The target is a DUF1893 domain-containing protein from Thomasclavelia, and the sequence shown may be just one domain of it. Its binding site is a largely helical surface where a hydrophobic patch lies among lysines and arginines, with loops alongside.

Target sequence: MNLIKKGRRILVENGYTFVALKKDEIYSSTLHGIKPLMSKIFVSNDYFKDYIVIDRVIGRAAALLLIRSKVKYIHGFILSEPAKDLLEQYHIDYSYDYLVPYITNRDKNRMCSLEASVLDVDDLEQGFKIICREMIEKNK

Starting binder, a 64-residue minibinder: MPEVFSVATLAAAILEFLERGEKILRLILADGSRVTLNPSEAKRLFRYAMQYMINSDDDDDDDY

Here is the predicted structure of the unmutated complex.
Amino acid sequence: MNLIKKGRRILVENGYTFVALKKDEIYSSTLHGIKPLMSKIFVSNDYFKDYIVIDRVIGRAAALLLIRSKVKYIHGFILSEPAKDLLEQYHIDYSYDYLVPYITNRDKNRMCSLEASVLDVDDLEQGFKIICREMIEKNK
Amino acid sequence: MPEVFSVATLAAAILEFLERGEKILRLILADGSRVTLNPSEAKRLFRYAMQYMINSDDDDDDDY
């Protein structure tokens, strides 16, 4: 896919963590985790509609947010199995470089708390509320 | 009536309010003043509170 190759190049060459492309529109970020997603989703729920998204790491929470935002395609350099399961459930086209059992925390000694919070959540609105609650608790 | 002393406690109070489906949220601010919000106002304030926390968040635990 032309846009996928373009997005990967833009991401790598500019040191971005996240790139979203749609025809002549591009959004890029160096923020980690779900921050690039959340900052736009609060502006518009369907912000990523028809976008092709390239992300260094895609866990289940990121996948849930992108599906809810009606993304067209995602590519993860790393994709977790729980994220892959959700993408398949909602019939989202995707690819990855490496598939992992789950996303770990920064120290790699346990599962990422955000990944854990939505492991058994299939409902997009319920998942969105849980993710918001996790962010609130982290910032208390 | 929830007392609000931080952006995070504000966001938590609004999220709980929206989940209950009530029509009016009443808050007590740190200076003792009262604020009354309808669901539309609460949603707008929630958006700003969450974006504030996103922009000021330390991402040590969120990094891969």

Every structure and binding effect described here is predicted by computation, not measured.

At the start, the binder's second helix sets F46, M50 and I54 against a patch formed by target M38, F42, C132, M135 and I136. Its first helix lies along target R133, I136 and K140, and its aspartate-rich tail loop reaches target K35 and K138. Each mutant is made from, and compared with, the best binder so far, called the parent.

What happens when I54K in the second helix is combined with D63Q in the tail?

Result: The mutant is predicted to bind far more weakly, and no reliable complex is modelled. Binder I54 nestled among target K35, M38, S39, F42 and M135, whereas D63 only grazed target N105. A charge in that largely hydrophobic niche is the likelier cause, though neither substitution is tested alone.

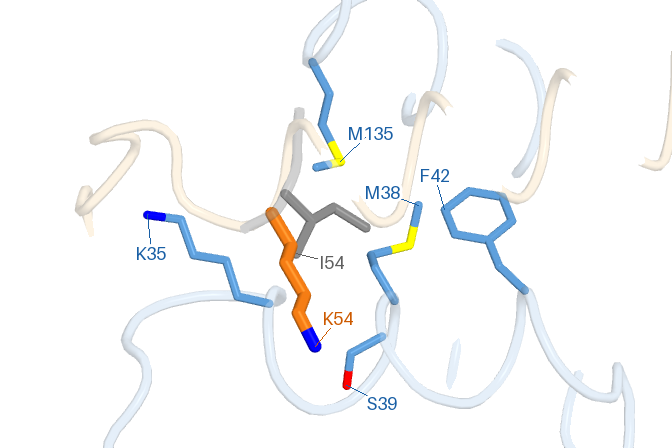
I54K beside target K35, M38, F42 and M135, with the old side chain gray, the new one orange and target residues blue. Each close-up shows one of several predicted models, with close polar atoms joined by dashes; the discussion ignores those that don't recur across predictions.

How does the binder fare with the tail substitutions D61N and Y64Q?

Result: The pair is predicted to be tolerated, without gain, so the parent stays. Binder residue 61 skims target K138 in either form. Y64 rested on target V57, while Q64 only brushes V57 and I103. These side chains seem to contribute little in this pose.

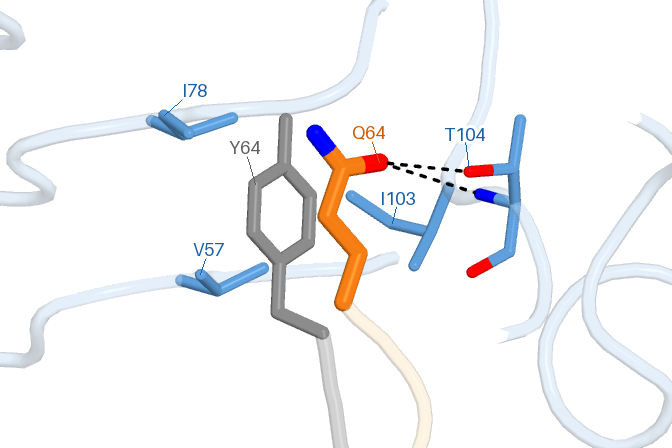
Y64Q near target V57, I78, I103 and T104.

What follows from A8E in the first helix and R47M in the second?

Result: Predicted affinity decreases, and the binder cannot be placed with confidence. Binder A8 lay against target K140, and R47 against target F42. Glutamate might seem a good partner for that lysine, but without a dependable structure the loss cannot be traced to either substitution.

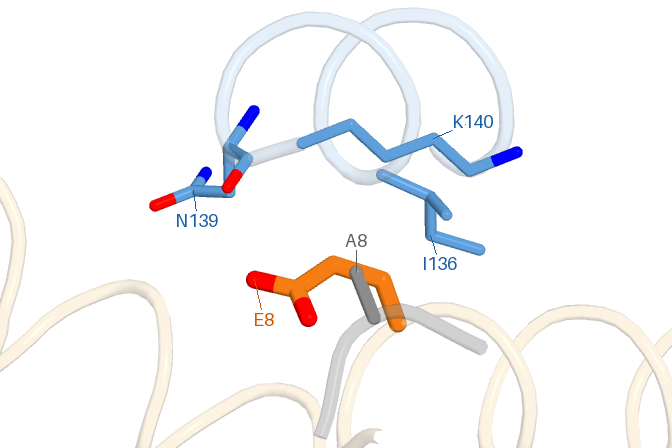
A8E near target I136, N139 and K140.

What does reversing a tail charge with D58K do?

Result: It is predicted to improve binding, and this mutant becomes the parent. Binder D58 hardly reached target K35, whereas K58 hydrogen-bonds through its backbone to target K138. Binder D57 gains a hydrogen bond to target N139, and D61 gains a backbone hydrogen bond with target R106 and a salt bridge with R110. The lysine probably helps by changing how the tail lies.

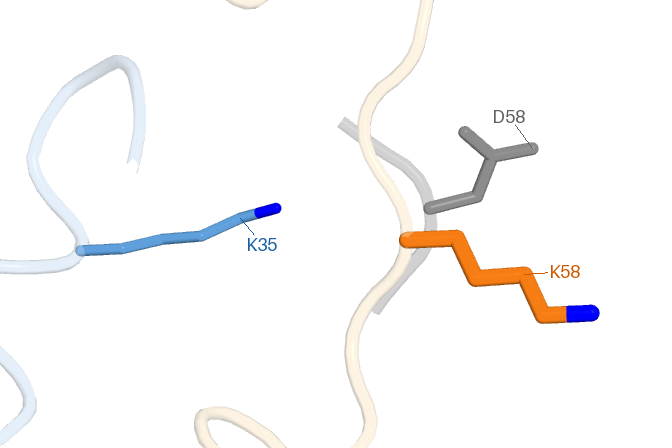
D58K beside target K35.

How does E19L in the first helix affect binding?

Result: It is predicted to impair binding severely. Binder E19 formed a salt bridge with target R133, while L19 leans on target K129 instead. The tail's hydrogen bonds from D57 to target N139 and from K58 to target K138 also disappear. Leucine's contact apparently fails to repay the lost charge pair.

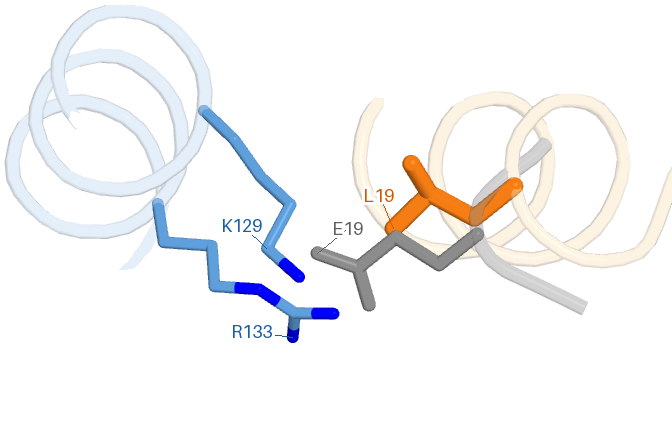
E19L with target K129 and R133.

What comes of enlarging a first-helix alanine with A12Y?

Result: Predicted affinity decreases sharply. Binder A12 made only glancing contact with target I136 and K140; Y12 covers both, reaches R133 and hydrogen-bonds to E137. Meanwhile, binder D57 and K58 lose contacts with target K138 and N139. The ring may be awkward to accommodate, but the contacts alone do not explain so large a loss.

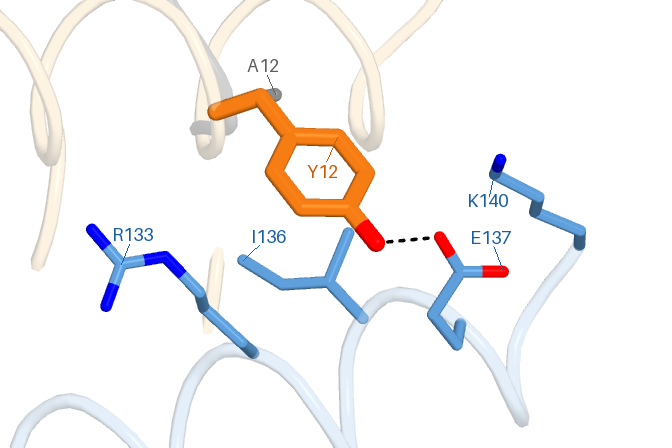
A12Y among target R133, I136, E137 and K140.

What is the effect of R47V in the second helix with K58R in the tail?

Result: Together they are predicted to diminish binding. Binder V47 still meets target F42, but R58 gives up the backbone hydrogen bond to target K138 and merely grazes K35. Other tail links, to target G33, K138 and N139, are lost too. A loosened tail is a plausible cause, and either substitution could be responsible.

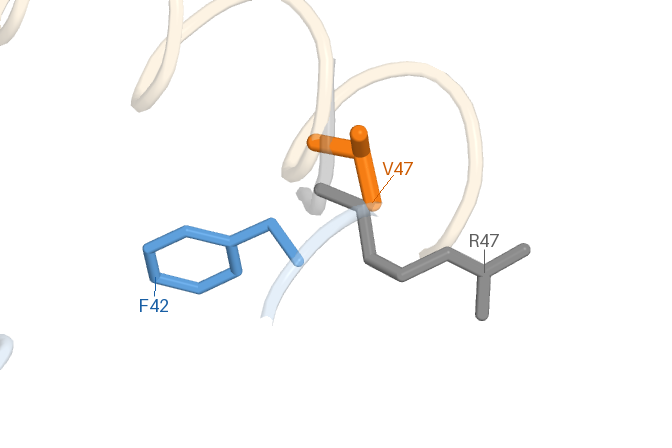
R47V beside target F42.

What if the first helix takes A12M?

Result: Predicted affinity is essentially unchanged, and the parent is retained. Binder M12 extends beyond alanine's reach to lie along target R133, I136 and E137, and D63 gains contact with target H32. The same tail contacts vanish as with A12Y, which suggests that the side chain itself makes the difference: flexible methionine may fit more easily than a rigid ring.

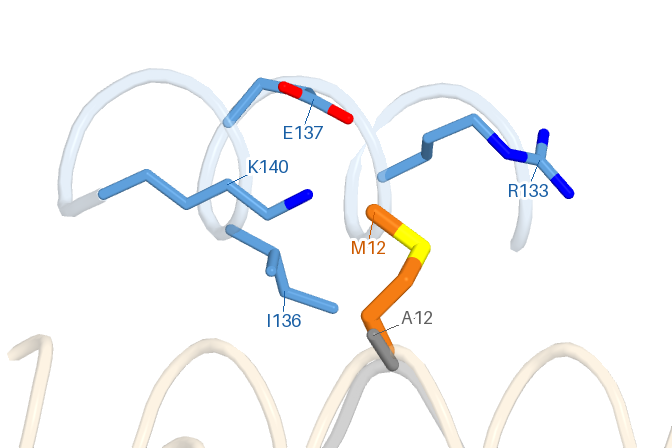
A12M among target R133, I136, E137 and K140.

How do R47W in the second helix and D61N in the tail act together?

Result: This mutant is predicted to bind more weakly. Binder W47 keeps target F42 and adds F128. N61 trades the salt bridge with target R110 for extra hydrogen bonds to R106 and D107, while the tail loses hydrogen bonds to target G33, K138 and N139. The local gains seem not to offset those losses.

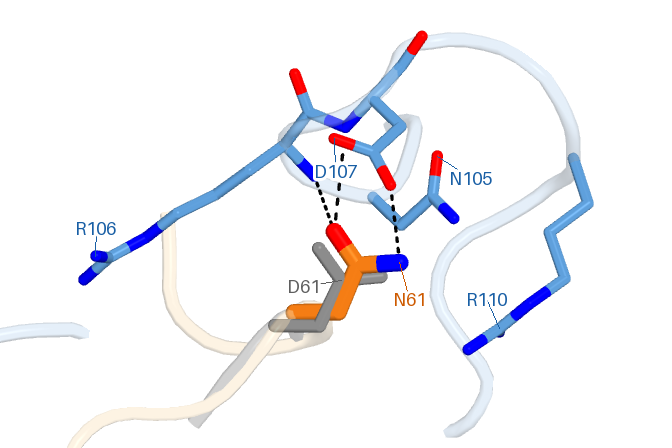
D61N near target N105, R106, D107 and R110.

What happens with E19Y in the first helix and D61H in the tail?

Result: The combination is predicted to be highly damaging. Binder Y19 rests against target K129, abandoning the salt bridge to R133. H61 finds no lasting partner, where D61 held target R106 and R110. Removing both charge pairs may explain the drop, even though binder L15 gains contact with target C132.

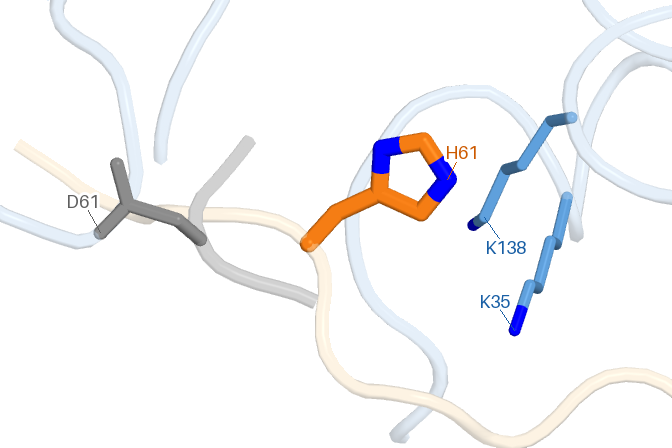
D61H with target K35 and K138, the parent overlaid on the mutant's pose.

What do two first-helix tyrosines, A11Y and L15Y, do?

Result: They are predicted to impair binding greatly, and no trustworthy arrangement of the complex emerges. Binder A11 sat against target I136, and L15 against target R133. These closely facing positions may lack room for one or both rings.

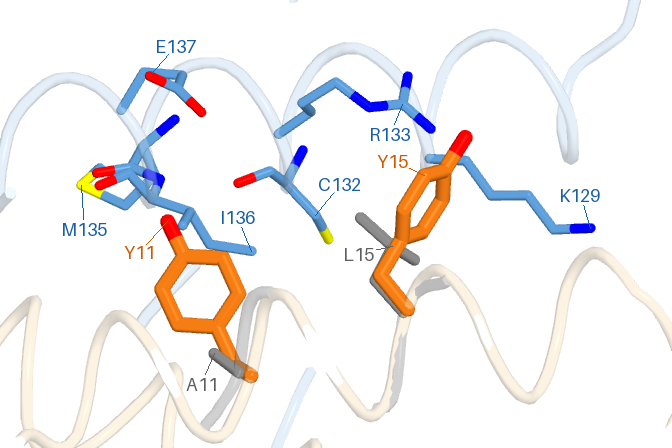
A11Y and L15Y overlaid on the parent's pose, near target K129, C132, R133 and I136.

What happens when A12M is paired with Y64F at the tail's tip?

Result: The pair is predicted to boost binding, and both substitutions pass into the parent. Binder M12 again lies along target R133, I136 and E137. Y64 had contacted target V57 and I103 and hydrogen-bonded with G33, T104 and N105. F64, lacking the hydroxyl, moves among target I34, L114, E134, M135 and K138, and neighboring tail contacts are rearranged. Since A12M alone was neutral, Y64F appears to tip the balance, at least alongside M12, perhaps by finding more hydrophobic surroundings.

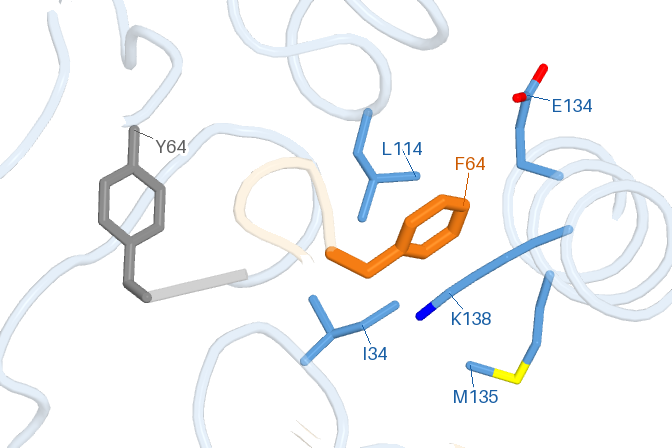
Y64F with target I34, L114, E134, M135 and K138, the parent overlaid on the mutant's pose.

How does the first helix respond to A8K and E16W?

Result: Predicted affinity decreases. Binder K8 leaves alanine's partner, target K140, to contact I136 and E137 and hydrogen-bond to the backbone of E137 and N139. W16 has no stable target contact, whereas E16 lightly touched R133. Added positive charge near a basic surface, or an exposed tryptophan, could be the cost.

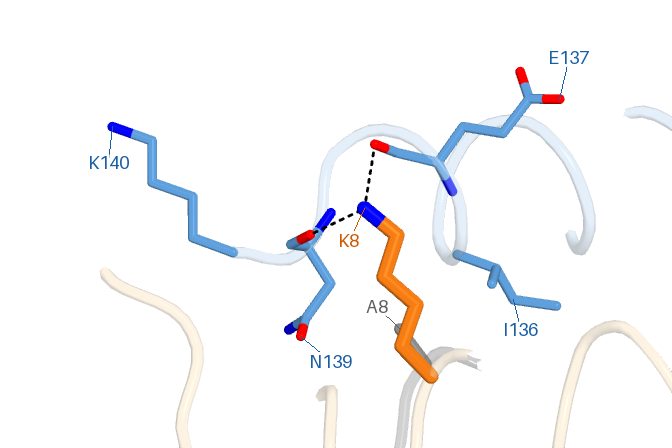
A8K near target I136, E137, N139 and K140.

What does lengthening a tail side chain with D63E do?

Result: It is predicted to diminish binding. Binder D63 formed a salt bridge with target R110 and hydrogen-bonded to S113; E63 turns to target K35 and R106 instead. Binder K58, D59 and F64 also shift their contacts. Charge is conserved, so side-chain reach probably matters to the tail's arrangement.

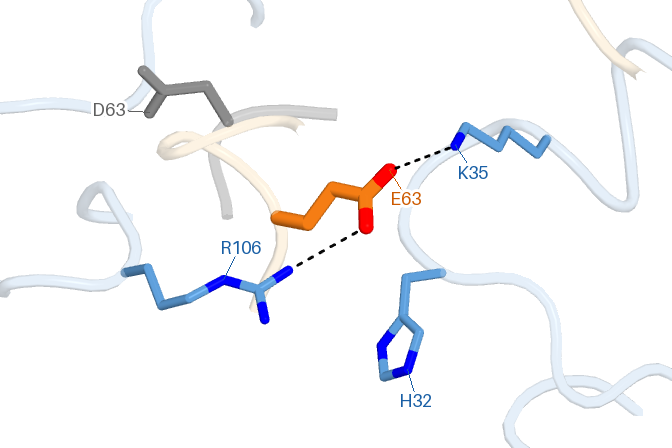
D63E with target H32, K35 and R106, the parent overlaid on the mutant's pose.

What follows from E19W in the first helix and M53L in the second?

Result: The mutant is predicted to bind more tightly and becomes the parent. Binder W19 exchanges the salt bridge with target R133 for contact with Q126 and K129. L53 keeps target I136 but releases N139, while binder L15 gains target C132 and D57 gains target M135. Tryptophan's broad face may repay the lost salt bridge where leucine and tyrosine seemingly did not, but its share cannot be separated from that of M53L.

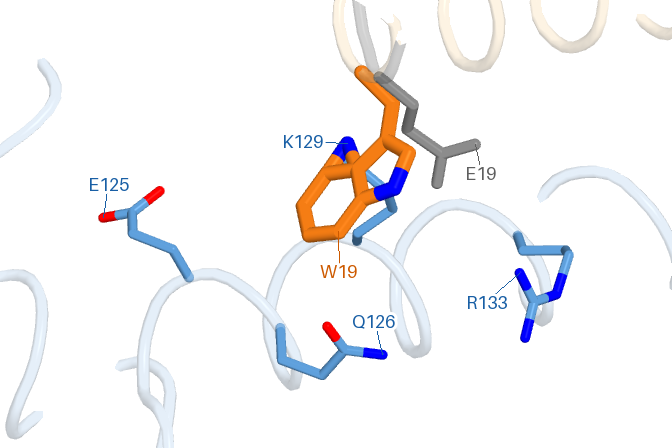
E19W near target E125, Q126, K129 and R133.

What if M12Q puts an amide on the first helix?

Result: The substitution is predicted to be damaging. Binder Q12 hydrogen-bonds to target K140 but loses methionine's contacts with R133, I136 and E137. An exposed hydrogen bond, competing with water, is probably worth less than that packing.

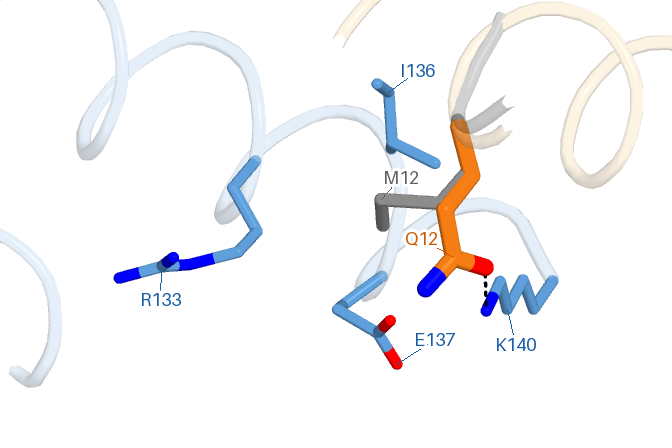
M12Q among target R133, I136, E137 and K140.

What is the effect of D57G near the base of the tail?

Result: Predicted affinity decreases steeply. Binder D57 formed salt bridges with target K35 and K138, hydrogen-bonded to N139 and touched M135. Glycine holds none of these, and binder K58 and D59 lose hydrogen bonds to target K138 and H32. The aspartate appears to anchor the tail, which glycine may also make more flexible.

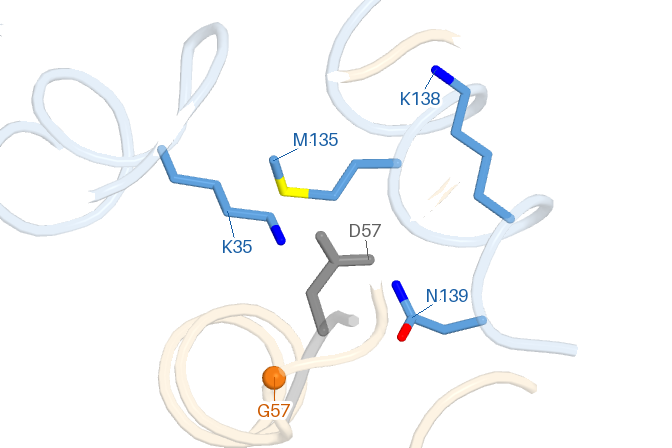
D57G among target K35, M135, K138 and N139.

How does the binder fare with M50I in the second helix and D57Y in the tail?

Result: It is predicted to bind much more weakly, with no convincing bound structure. Binder M50 spanned target F42, C132, M135 and I136, which branched isoleucine may fit poorly. Tyrosine cannot reproduce the salt bridges from D57 to target K35 and K138. Either substitution could account for the loss.

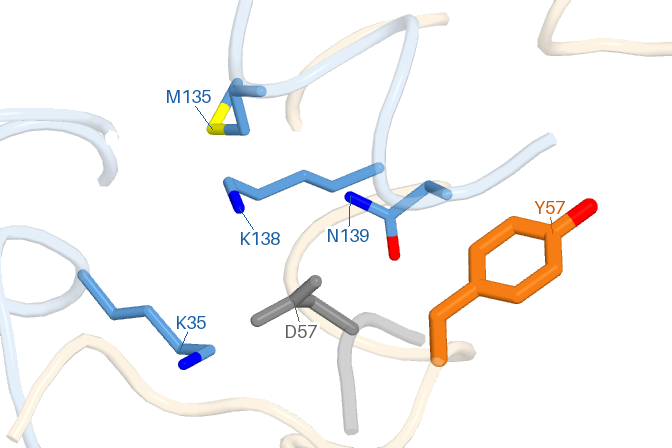
D57Y near target K35, M135, K138 and N139.

The best design overall carries A12M, E19W, M53L, D58K and Y64F. It is predicted to bind far more tightly than the starting binder, and its interface is modelled with confidence.

Final sequence: MPEVFSVATLAMAILEFLWRGEKILRLILADGSRVTLNPSEAKRLFRYAMQYLINSDKDDDDDF

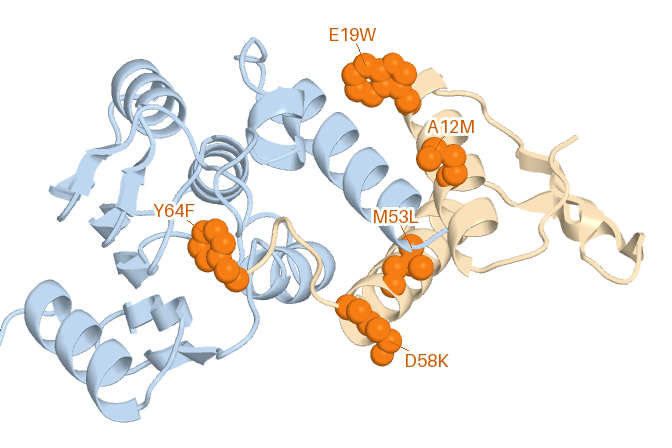
The final complex, with the target pale blue, the binder pale orange and the substituted side chains as orange spheres.

Against this target, the predictions favor a hydrophobic second helix, with binder F46, M50, L53 and I54 covering target M38, F42, C132, M135 and I136, and R47 retained beside F42. On the first helix, they favor keeping A8, A11 and L15, with methionine or alanine at 12. Tryptophan at 19 fits against target Q126 and K129, though its predicted benefit is seen only together with L53.

In the tail, they favor aspartate at 57 between target K35 and K138, lysine at 58, a run of aspartates facing the basic rim, and phenylalanine at 64, which shifts between models and ends beside target V57. They argue against tyrosine or glutamine at binder position 12, leucine at 19, glycine at 57 and glutamate at 63. Paired substitutions also caution against a charge at 54 and bulky rings at 11 and 15. Extra contacts at one residue do not by themselves raise predicted affinity, so each substitution is best judged across the whole interface.